Student: The target is a NUDIX domain-containing protein from candidate phyla bacteria.

Target sequence: MGKLPGIFNVAVEAVIVKNGKVLITQRSFERSHAPGEWEIITGRVDQGETFEEALKREVKEEVNLVVEPLQPFNTFHFFRGPEKAEHLGVSFLCEYVSGEIALNDKEQIAYKWTTPKAALSLIKDISIINSIHKLEEII

Starting minibinder: MSKKKLTNKEYAALYQKFVDAKGDPKKVEAFIAELDKIIEASGGKMDLVFMRFLFALWKELAGYKSKQDALKALALKYNPNFFDIMAKDNQ

This is the structural model for those sequences.
């Protein structure tokens, strides 16, 4: 008898680059998970969306920017929420196209356009650190 | 006396002030005094968001025991259950 099929949520990480700098945001203290920590925009892919549609939607929702997803470059895995829902995620290099940052202030309290090296001095999450190291290999 | 919740801009400004201060004992002392005044202005009570803010700062001071202890003392002055609450919140 084989295993039953597993159920995974799908996540995307939007690594937005503008003039050689990456966008990082700081989590609001209203959030119970990692409040005040610096991160890269991540969100769940909704049913019926492509990766690109989810990336564009999440970026618009969180920071009000228009971006062009260029290529995937990293994968990751995590458990989240009270049910420990299993997630597989993909990191995409995204090009800034247009817009002025307006933070979703329930989610983020600050942002920085910074070099990948400077981002590594602020970010503590190992998965995000790995994404930035892999980003450095392709830009 | 009416209590005003801190906005995200105010939290960002306070966080930046902490970052600028944490290498200088006198600046940390002044910053903790500022936090004390903010809590007093709210009737001596900390909401959950402010507690998360203090807890994040406390964790950032782990390598600086004297400063970490001073921030701990501030948190416990206003809520003796602070660390129990934050441990459950972090689950």
């Amino acid at each position: 008898m084989g295993k039953l099929p597993g159920i995974f949520n799908v996540a995307v990480e939007a690594v937005i680059v503008k003039n050689g700098k990456v966008l990082i945001t700081q989590r609001s203290f209203e959030r119970s998970h990692a409040p005040g920590e610096w991160e890269i925009i991540t969100g769940r892919v909704d049913q019926g969306e492509t990766f690109e549609e989810a990336l564009k939607r999440e970026v618009k929702e969180e920071v009000n920017l228009v971006v062009e997803p260029l290529q995937p470059f990293n994968t990751f895995h995590f458990f989240r929420g009270p049910e420990k829902a299993e997630h597989l995620g993909v990191s995409f290099l995204c090009e800034y196209v247009s817009g002025e940052i307006a933070l979703n202030d329930k989610e983020q309290i600050a942002y920085k356009w910074t070099t990948p090296k400077a981002a590594l001095s602020l970010i503590k999450d190992i998965s995000i650190i790995n994404s930035i190291h892999k980003l450095e290999e392709i830009i | 006396m009416s209590k005003k919740k801190l906005t995200n801009k105010e939290y960002a400004a306070l966080y930046q002030k902490f970052v600028d201060a944490k290498g200088d004992p006198k600046k940390v002392e002044a910053f903790i005094a500022e936090l004390d005044k903010i809590i007093e202005a709210s009737g001596g009570k900390m909401d959950l968001v402010f507690m998360r803010f203090l807890f994040a700062l406390w964790k950032e001071l782990a390598g600086y025991k004297s400063k970490q202890d001073a921030l701990k003392a501030l948190a416990l002055k206003y809520n003796p259950n602070f660390f129990d609450i934050m441990a459950k919140d972090n689950q």

Tutor: Every structure and change in binding here is a computer prediction, not a measurement.

Student: What does A12S/Q16M/F55G do? The binder's Ala12 rests on the target's Ile109, while Gln16 and Phe55 make no steady contact.

Tutor: It is predicted to stabilize the complex and becomes the running best. Ser12 keeps Ile109 and adds a hydrogen bond to the target's Gln26, Met16 packs against the target's Trp38, and Gly55 makes no contact. The added hydroxyl and hydrophobic packing plausibly help, though no mutation can be credited individually.

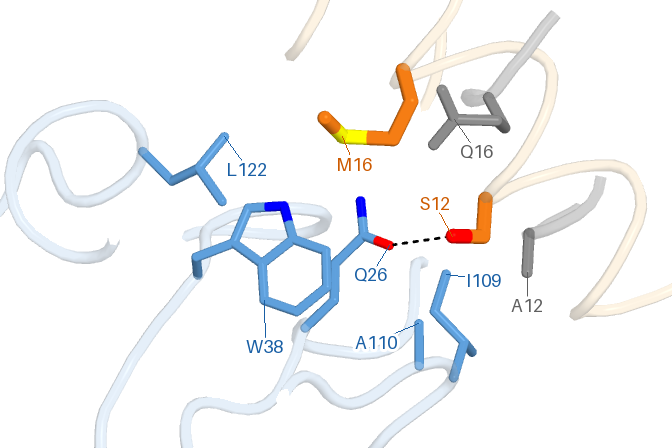
A12S and Q16M near the target's Gln26, Trp38 and Ile109, with old side chains gray, new ones orange and target residues blue. These views use one predicted model apiece and draw its polar contacts as dashes; the description keeps to bonds found in a majority of the models.

Student: Next is E60R. The binder's Glu60 forms a salt bridge with the target's Lys124.

Tutor: Expected affinity hardly moves, so it is not kept. Arg60 pairs with the target's Glu37 and hydrogen-bonds to its Leu122 backbone, but puts positive charge beside Lys124. Gains and losses may cancel.

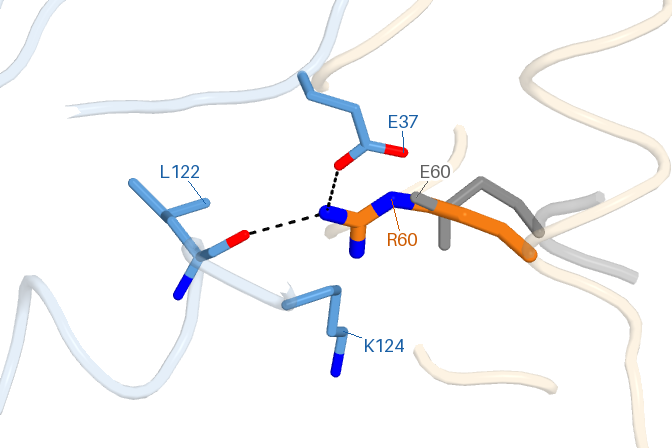
E60R with the target's Glu37, Leu122 and Lys124.

Student: And N8L/S12A/K88E? Asn8 hydrogen-bonds to the target's Asp105 backbone, Ser12 to its Gln26, and both touch its Ile109. Lys88 has no steady partner.

Tutor: This variant is predicted to destabilize the complex severely, leaving no reliable binding pose. Leucine and alanine side chains cannot form those hydrogen bonds, which is a likely cause.

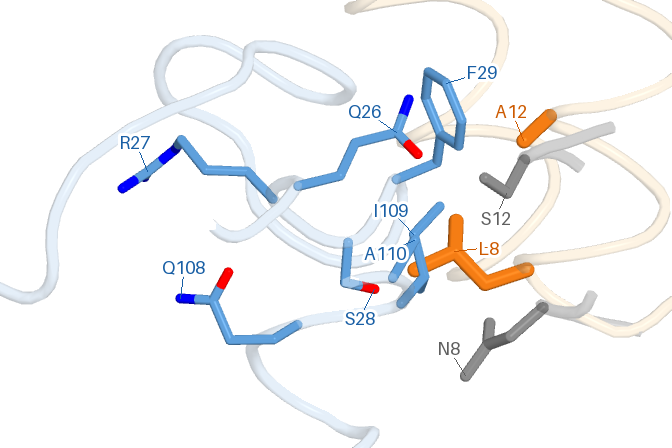
S12A and N8L laid onto the earlier pose, near the target's Gln26, Phe29 and Ile109.

Student: What about N8D/Y11F/K22H? Asn8 has those same contacts, Tyr11 lies against the target's Phe29, and Lys22 is near the target's similarly charged Lys124.

Tutor: Affinity is expected to fall sharply. Phe11 still meets Phe29 and His22 has no partner. Asp8 keeps Ile109, but loses the hydrogen bond and brings negative charge near the target's Glu30. Aspartate lacks asparagine's amide donor, so I suspect this mutation, without being able to separate it.

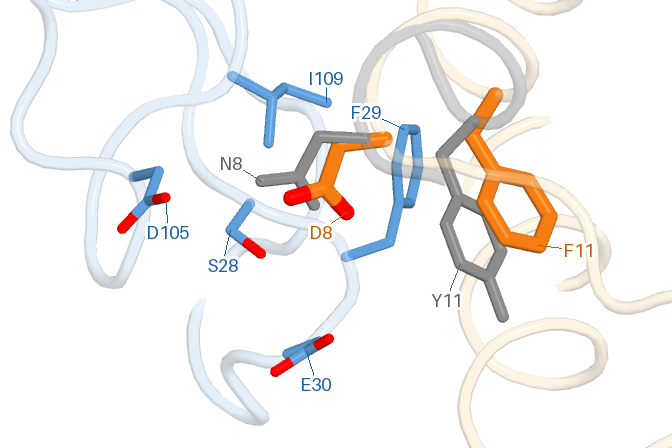
N8D and Y11F with the target's Phe29, Glu30, Asp105 and Ile109.

Student: Then comes S12T/Y15W/F53I. Ser12 contacts the target's Gln26 and Ile109, while Tyr15 and Phe53 both pack against its Phe29.

Tutor: The prediction is strong destabilization, with no trustworthy pose. Threonine adds a methyl, tryptophan a larger ring, and isoleucine removes a ring, so the fit around Phe29 may be spoiled.

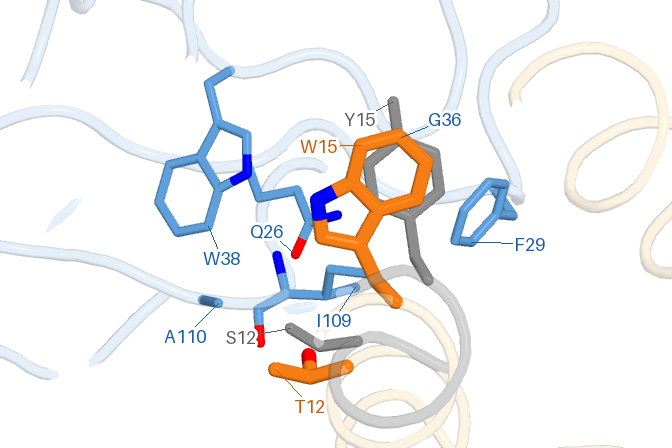
Y15W and S12T laid onto the earlier pose, near the target's Gln26, Phe29 and Trp38.

Student: How does K67Q fare? Lys67, in the binder's fourth helix, has no steady target contact.

Tutor: It is expected to enhance affinity and joins the running best. Gln67 makes no contact either, so the contacts don't explain the gain.

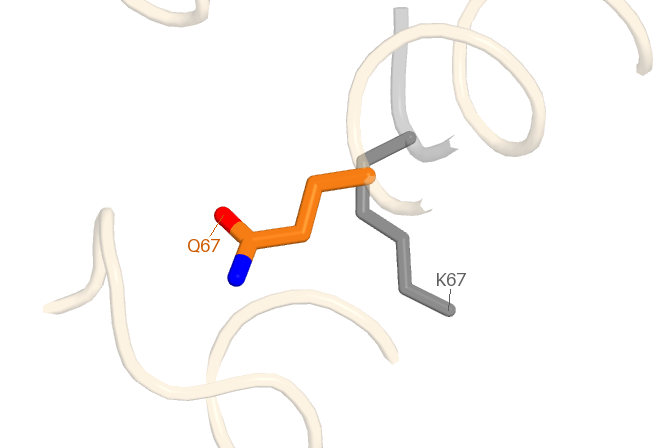
K67Q, with no target residue close enough to draw.

Student: What of Y15T/R52Q/E60Y? Tyr15 meets the target's Phe29, and Glu60 its Lys124. Arg52 hydrogen-bonds to the target's Glu30 backbone and lies along Arg31, Ser32 and Pro35 of that loop.

Tutor: A large loss of affinity is expected, and no dependable pose emerges. Removing a ring, a long basic side chain and a salt bridge together probably takes away too much support.

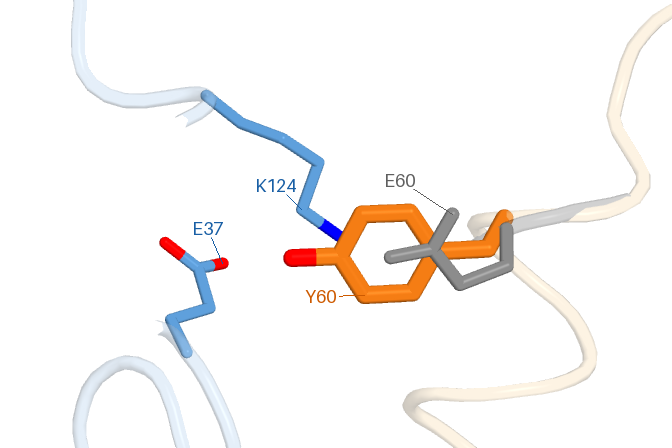
E60Y laid onto the earlier pose, beside the target's Glu37 and Lys124.

Student: And N8L/Y11Q/G55F? Asn8 contacts the target's Asp105 and Ile109, Tyr11 its Phe29, and Gly55 nothing.

Tutor: These are predicted to destabilize the complex greatly, and its pose is uncertain. Phe55 was already present in the starting design, so the lost amide at position 8 and ring at 11 are likelier culprits.

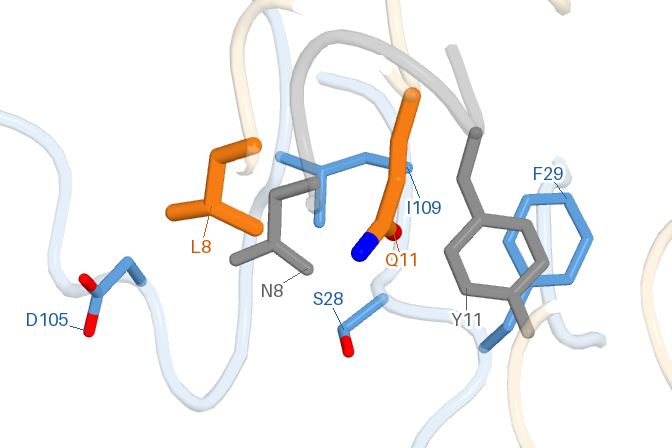
N8L and Y11Q laid onto the earlier pose, near the target's Phe29, Asp105 and Ile109.

Student: Next, M16Q/A30E/N90D. Met16 now packs against the target's Trp38 and Leu122, while Ala30 and Asn90 have no steady partners.

Tutor: This is expected to reduce affinity. Gln16 only grazes the target's Lys112, Asp90 brushes its Ser32, and the binder's Glu30 touches nothing. Polar glutamine probably suits that hydrophobic patch less well, though the added negative charges could also matter.

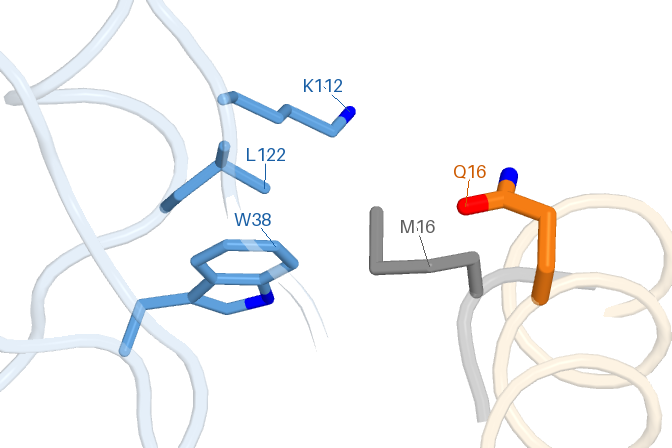
M16Q with the target's Trp38, Lys112 and Leu122.

Student: What does E60R do with Gln67 in place? Glu60 still pairs with the target's Lys124.

Tutor: Predicted stability is essentially unchanged, and Glu60 stays. Arg60 bonds to the target's Leu122 backbone, and Tyr15 gains contact with its Gly36, but like charge near Lys124 may offset both.

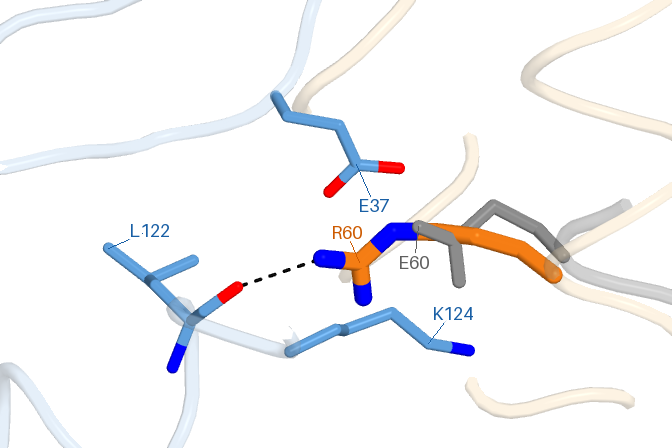
E60R beside the target's Glu37, Leu122 and Lys124.

Student: How about S12A/F53M? Ser12 contacts the target's Gln26 and Ile109, and Phe53 its Phe29.

Tutor: Severe destabilization is predicted, without a credible pose. The starting design bound in the model with Ala12, which points toward the lost ring at position 53, although the missing hydroxyl may contribute.

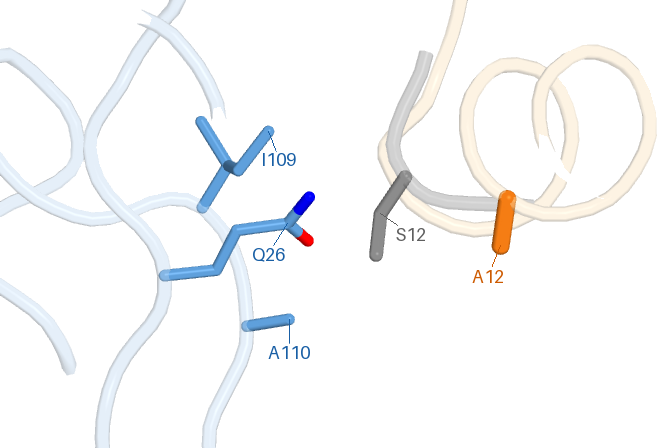
S12A laid onto the earlier pose, with the target's Gln26, Ile109 and Ala110.

Student: And Y15M alone? Tyr15 sits against the target's Phe29.

Tutor: It is expected to reduce affinity greatly. Met15 still reaches Phe29, and Arg52 gains a bond to that residue's backbone. But Ser12 loses the target's Gln26 and Ile109, and Met16 loses its Trp38. The rigid ring seems to seat the binder's first helix in a way flexible methionine cannot.

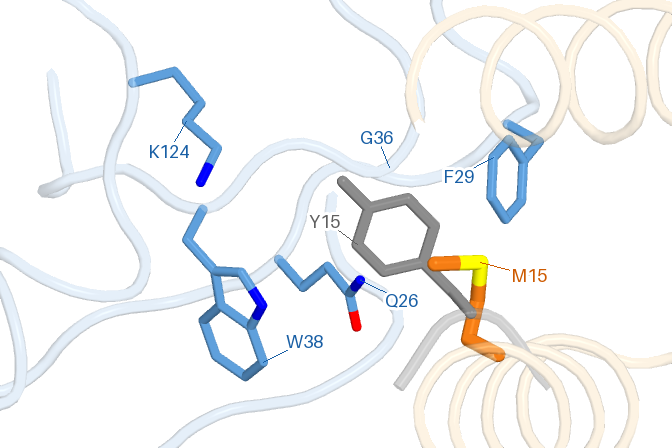
Y15M with the target's Gln26, Phe29, Gly36 and Trp38.

Student: What about D89L? Asp89, in the binder's last helix, just brushes the target's Ser32.

Tutor: That is predicted to destabilize the complex. Leu89 makes no steady contact, and Arg52 loses its packing on the target's Arg31 and Pro35. Perhaps the aspartate helps position the arginine.

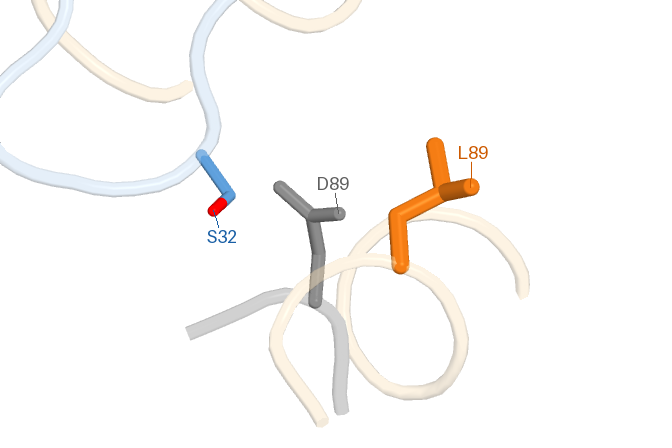
D89L near the target's Ser32.

Student: Then R52L? Arg52 bonds to the target's Glu30 backbone and packs along its Arg31, Ser32 and Pro35.

Tutor: Expected affinity drops steeply, and no convincing pose remains. This single mutation shows how much the model depends on Arg52, probably because leucine has neither its reach nor its hydrogen-bond donors.

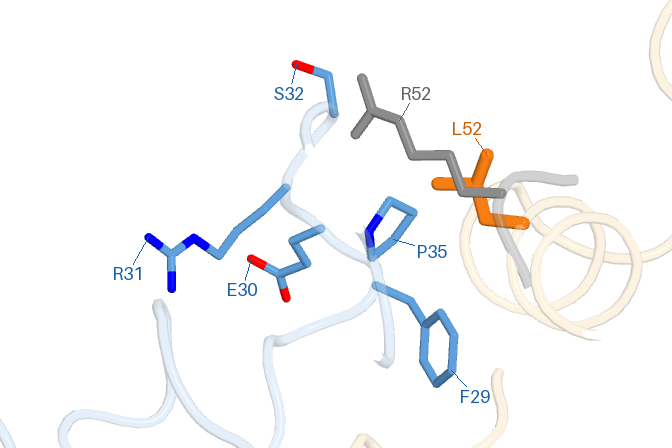
R52L laid onto the earlier pose, beside the target's loop from Phe29 to Pro35.

Student: And F18L? Phe18, in the binder's first helix, has no steady target contact.

Tutor: Affinity is expected to stay about level, so it is not adopted. Leu18 makes no contact either, though nearby Tyr15 picks up the target's Gly36.

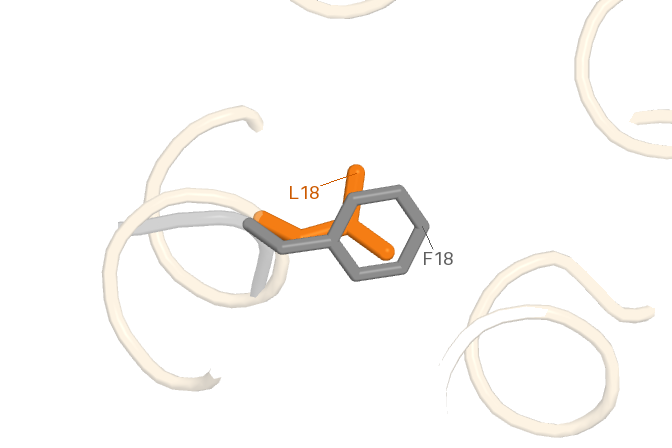
F18L, with no target residue near enough to show.

Student: What happens with N8K/R52Y/F53M? Asn8 and Arg52 bond to the target's backbone at Asp105 and Glu30, respectively, and Phe53 meets its Phe29.

Tutor: The complex is predicted to be far less stable, with no well-defined pose. Both backbone anchors and an aromatic contact are replaced, so the blame cannot be divided.

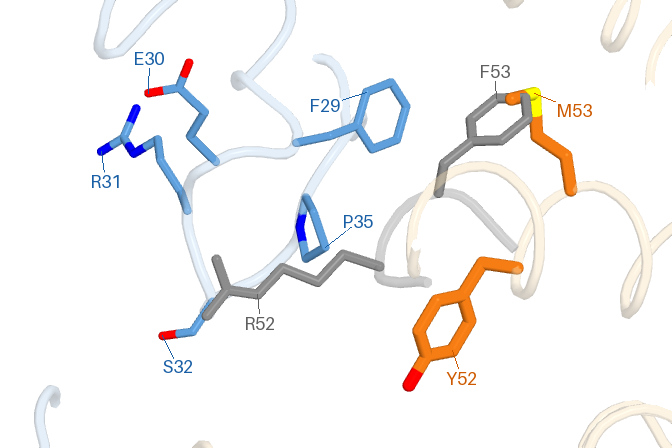
R52Y and F53M laid onto the earlier pose, near the target's Phe29, Glu30 and Pro35.

Student: And F18L/E60R together? Phe18 has no target partner, and Glu60 has its salt bridge to the target's Lys124.

Tutor: The pair is predicted to stabilize the complex and becomes the running best, although each alone was neutral. Arg60 now hydrogen-bonds to the target's backbone at both Ser121 and Leu122, and packs against Leu122 and Lys124 without the earlier charge conflict. Tyr15 gains the target's Gly36. Leu18 still touches no target residue, but its smaller size may let the binder settle differently.

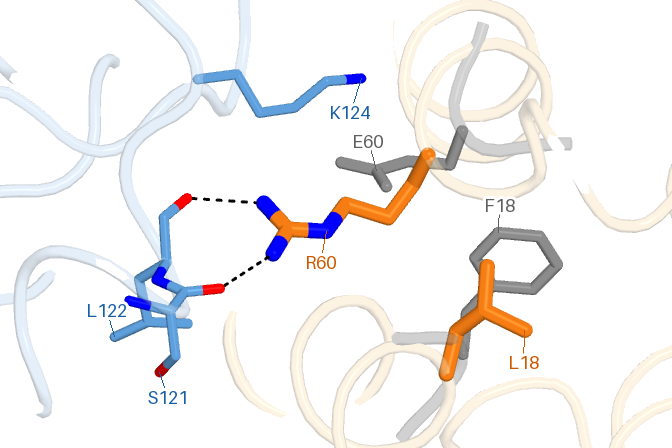
E60R and F18L with the target's Ser121, Leu122 and Lys124.

Student: Next is R52A/F53Y/N90D. Arg52 grips the target's loop from Glu30 to Pro35, Phe53 meets its Phe29, and Asn90 grazes its Ser32.

Tutor: A much lower affinity is expected. Ala52 retains only Pro35, Tyr53 still meets Phe29, and Asp90 makes no contact. Given R52L, losing the arginine is the likeliest cause.

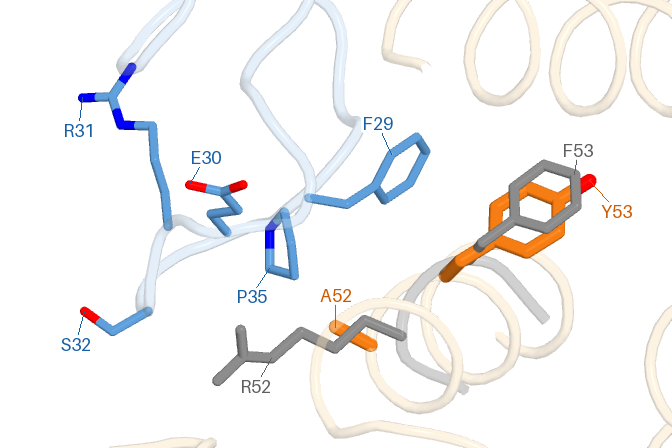
R52A and F53Y with the target's Phe29, Glu30, Arg31, Ser32 and Pro35.

Student: What does K59Y do? Lys59 makes only a glancing contact with the target's Lys124.

Tutor: It is predicted to destabilize the complex markedly. Tyr59 finds no steady partner, the pose shifts, and Arg60 loses its bond to the target's Ser121 and its packing on Leu122. The bulky ring may disturb its neighbor's placement.

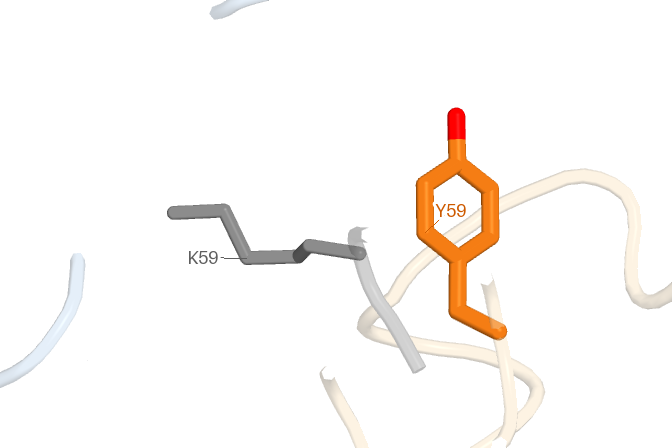
K59Y with the old binder laid onto the new pose and no target residue close enough to draw.

Student: Which design is best overall?

Tutor: The one carrying A12S/Q16M/F18L/F55G/E60R/K67Q. It is expected to enhance affinity greatly over the start, and its interface is predicted with confidence.

Final sequence: MSKKKLTNKEYSALYMKLVDAKGDPKKVEAFIAELDKIIEASGGKMDLVFMRFLGALWKRLAGYKSQQDALKALALKYNPNFFDIMAKDNQ

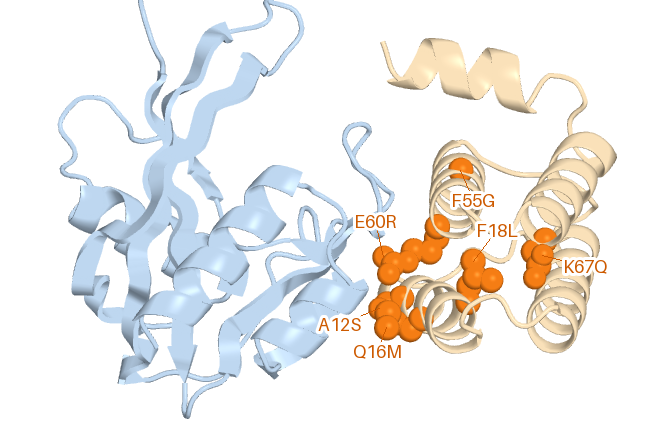
The final complex, with the target pale blue, the binder pale orange and side chains that differ from the start as orange spheres.

Student: So what does this target want from a binder?

Tutor: The predictions favor surrounding the target's Phe29 with the binder's aromatic Tyr11, Tyr15 and Phe53, plus Val49, which was never varied. They also favor side chains that hydrogen-bond to the target's backbone: Asn8 to Asp105, Arg52 to Glu30 and, when Leu18 is present, Arg60 to Ser121 and Leu122. A small hydroxyl at position 12 suits the target's Gln26, and hydrophobic methionine at 16 suits its Trp38 and Leu122. Evidence is firmest for Tyr15 and Arg52, where single mutations are very costly.

The predictions disfavor removing the rings around Phe29, shortening Arg52, or replacing Asn8 with a charged or hydrophobic residue, though position 8 only changed alongside others. They also argue against tyrosine at 59 and leucine at 89, where residues with little target contact appear to support the binder's arginine anchors.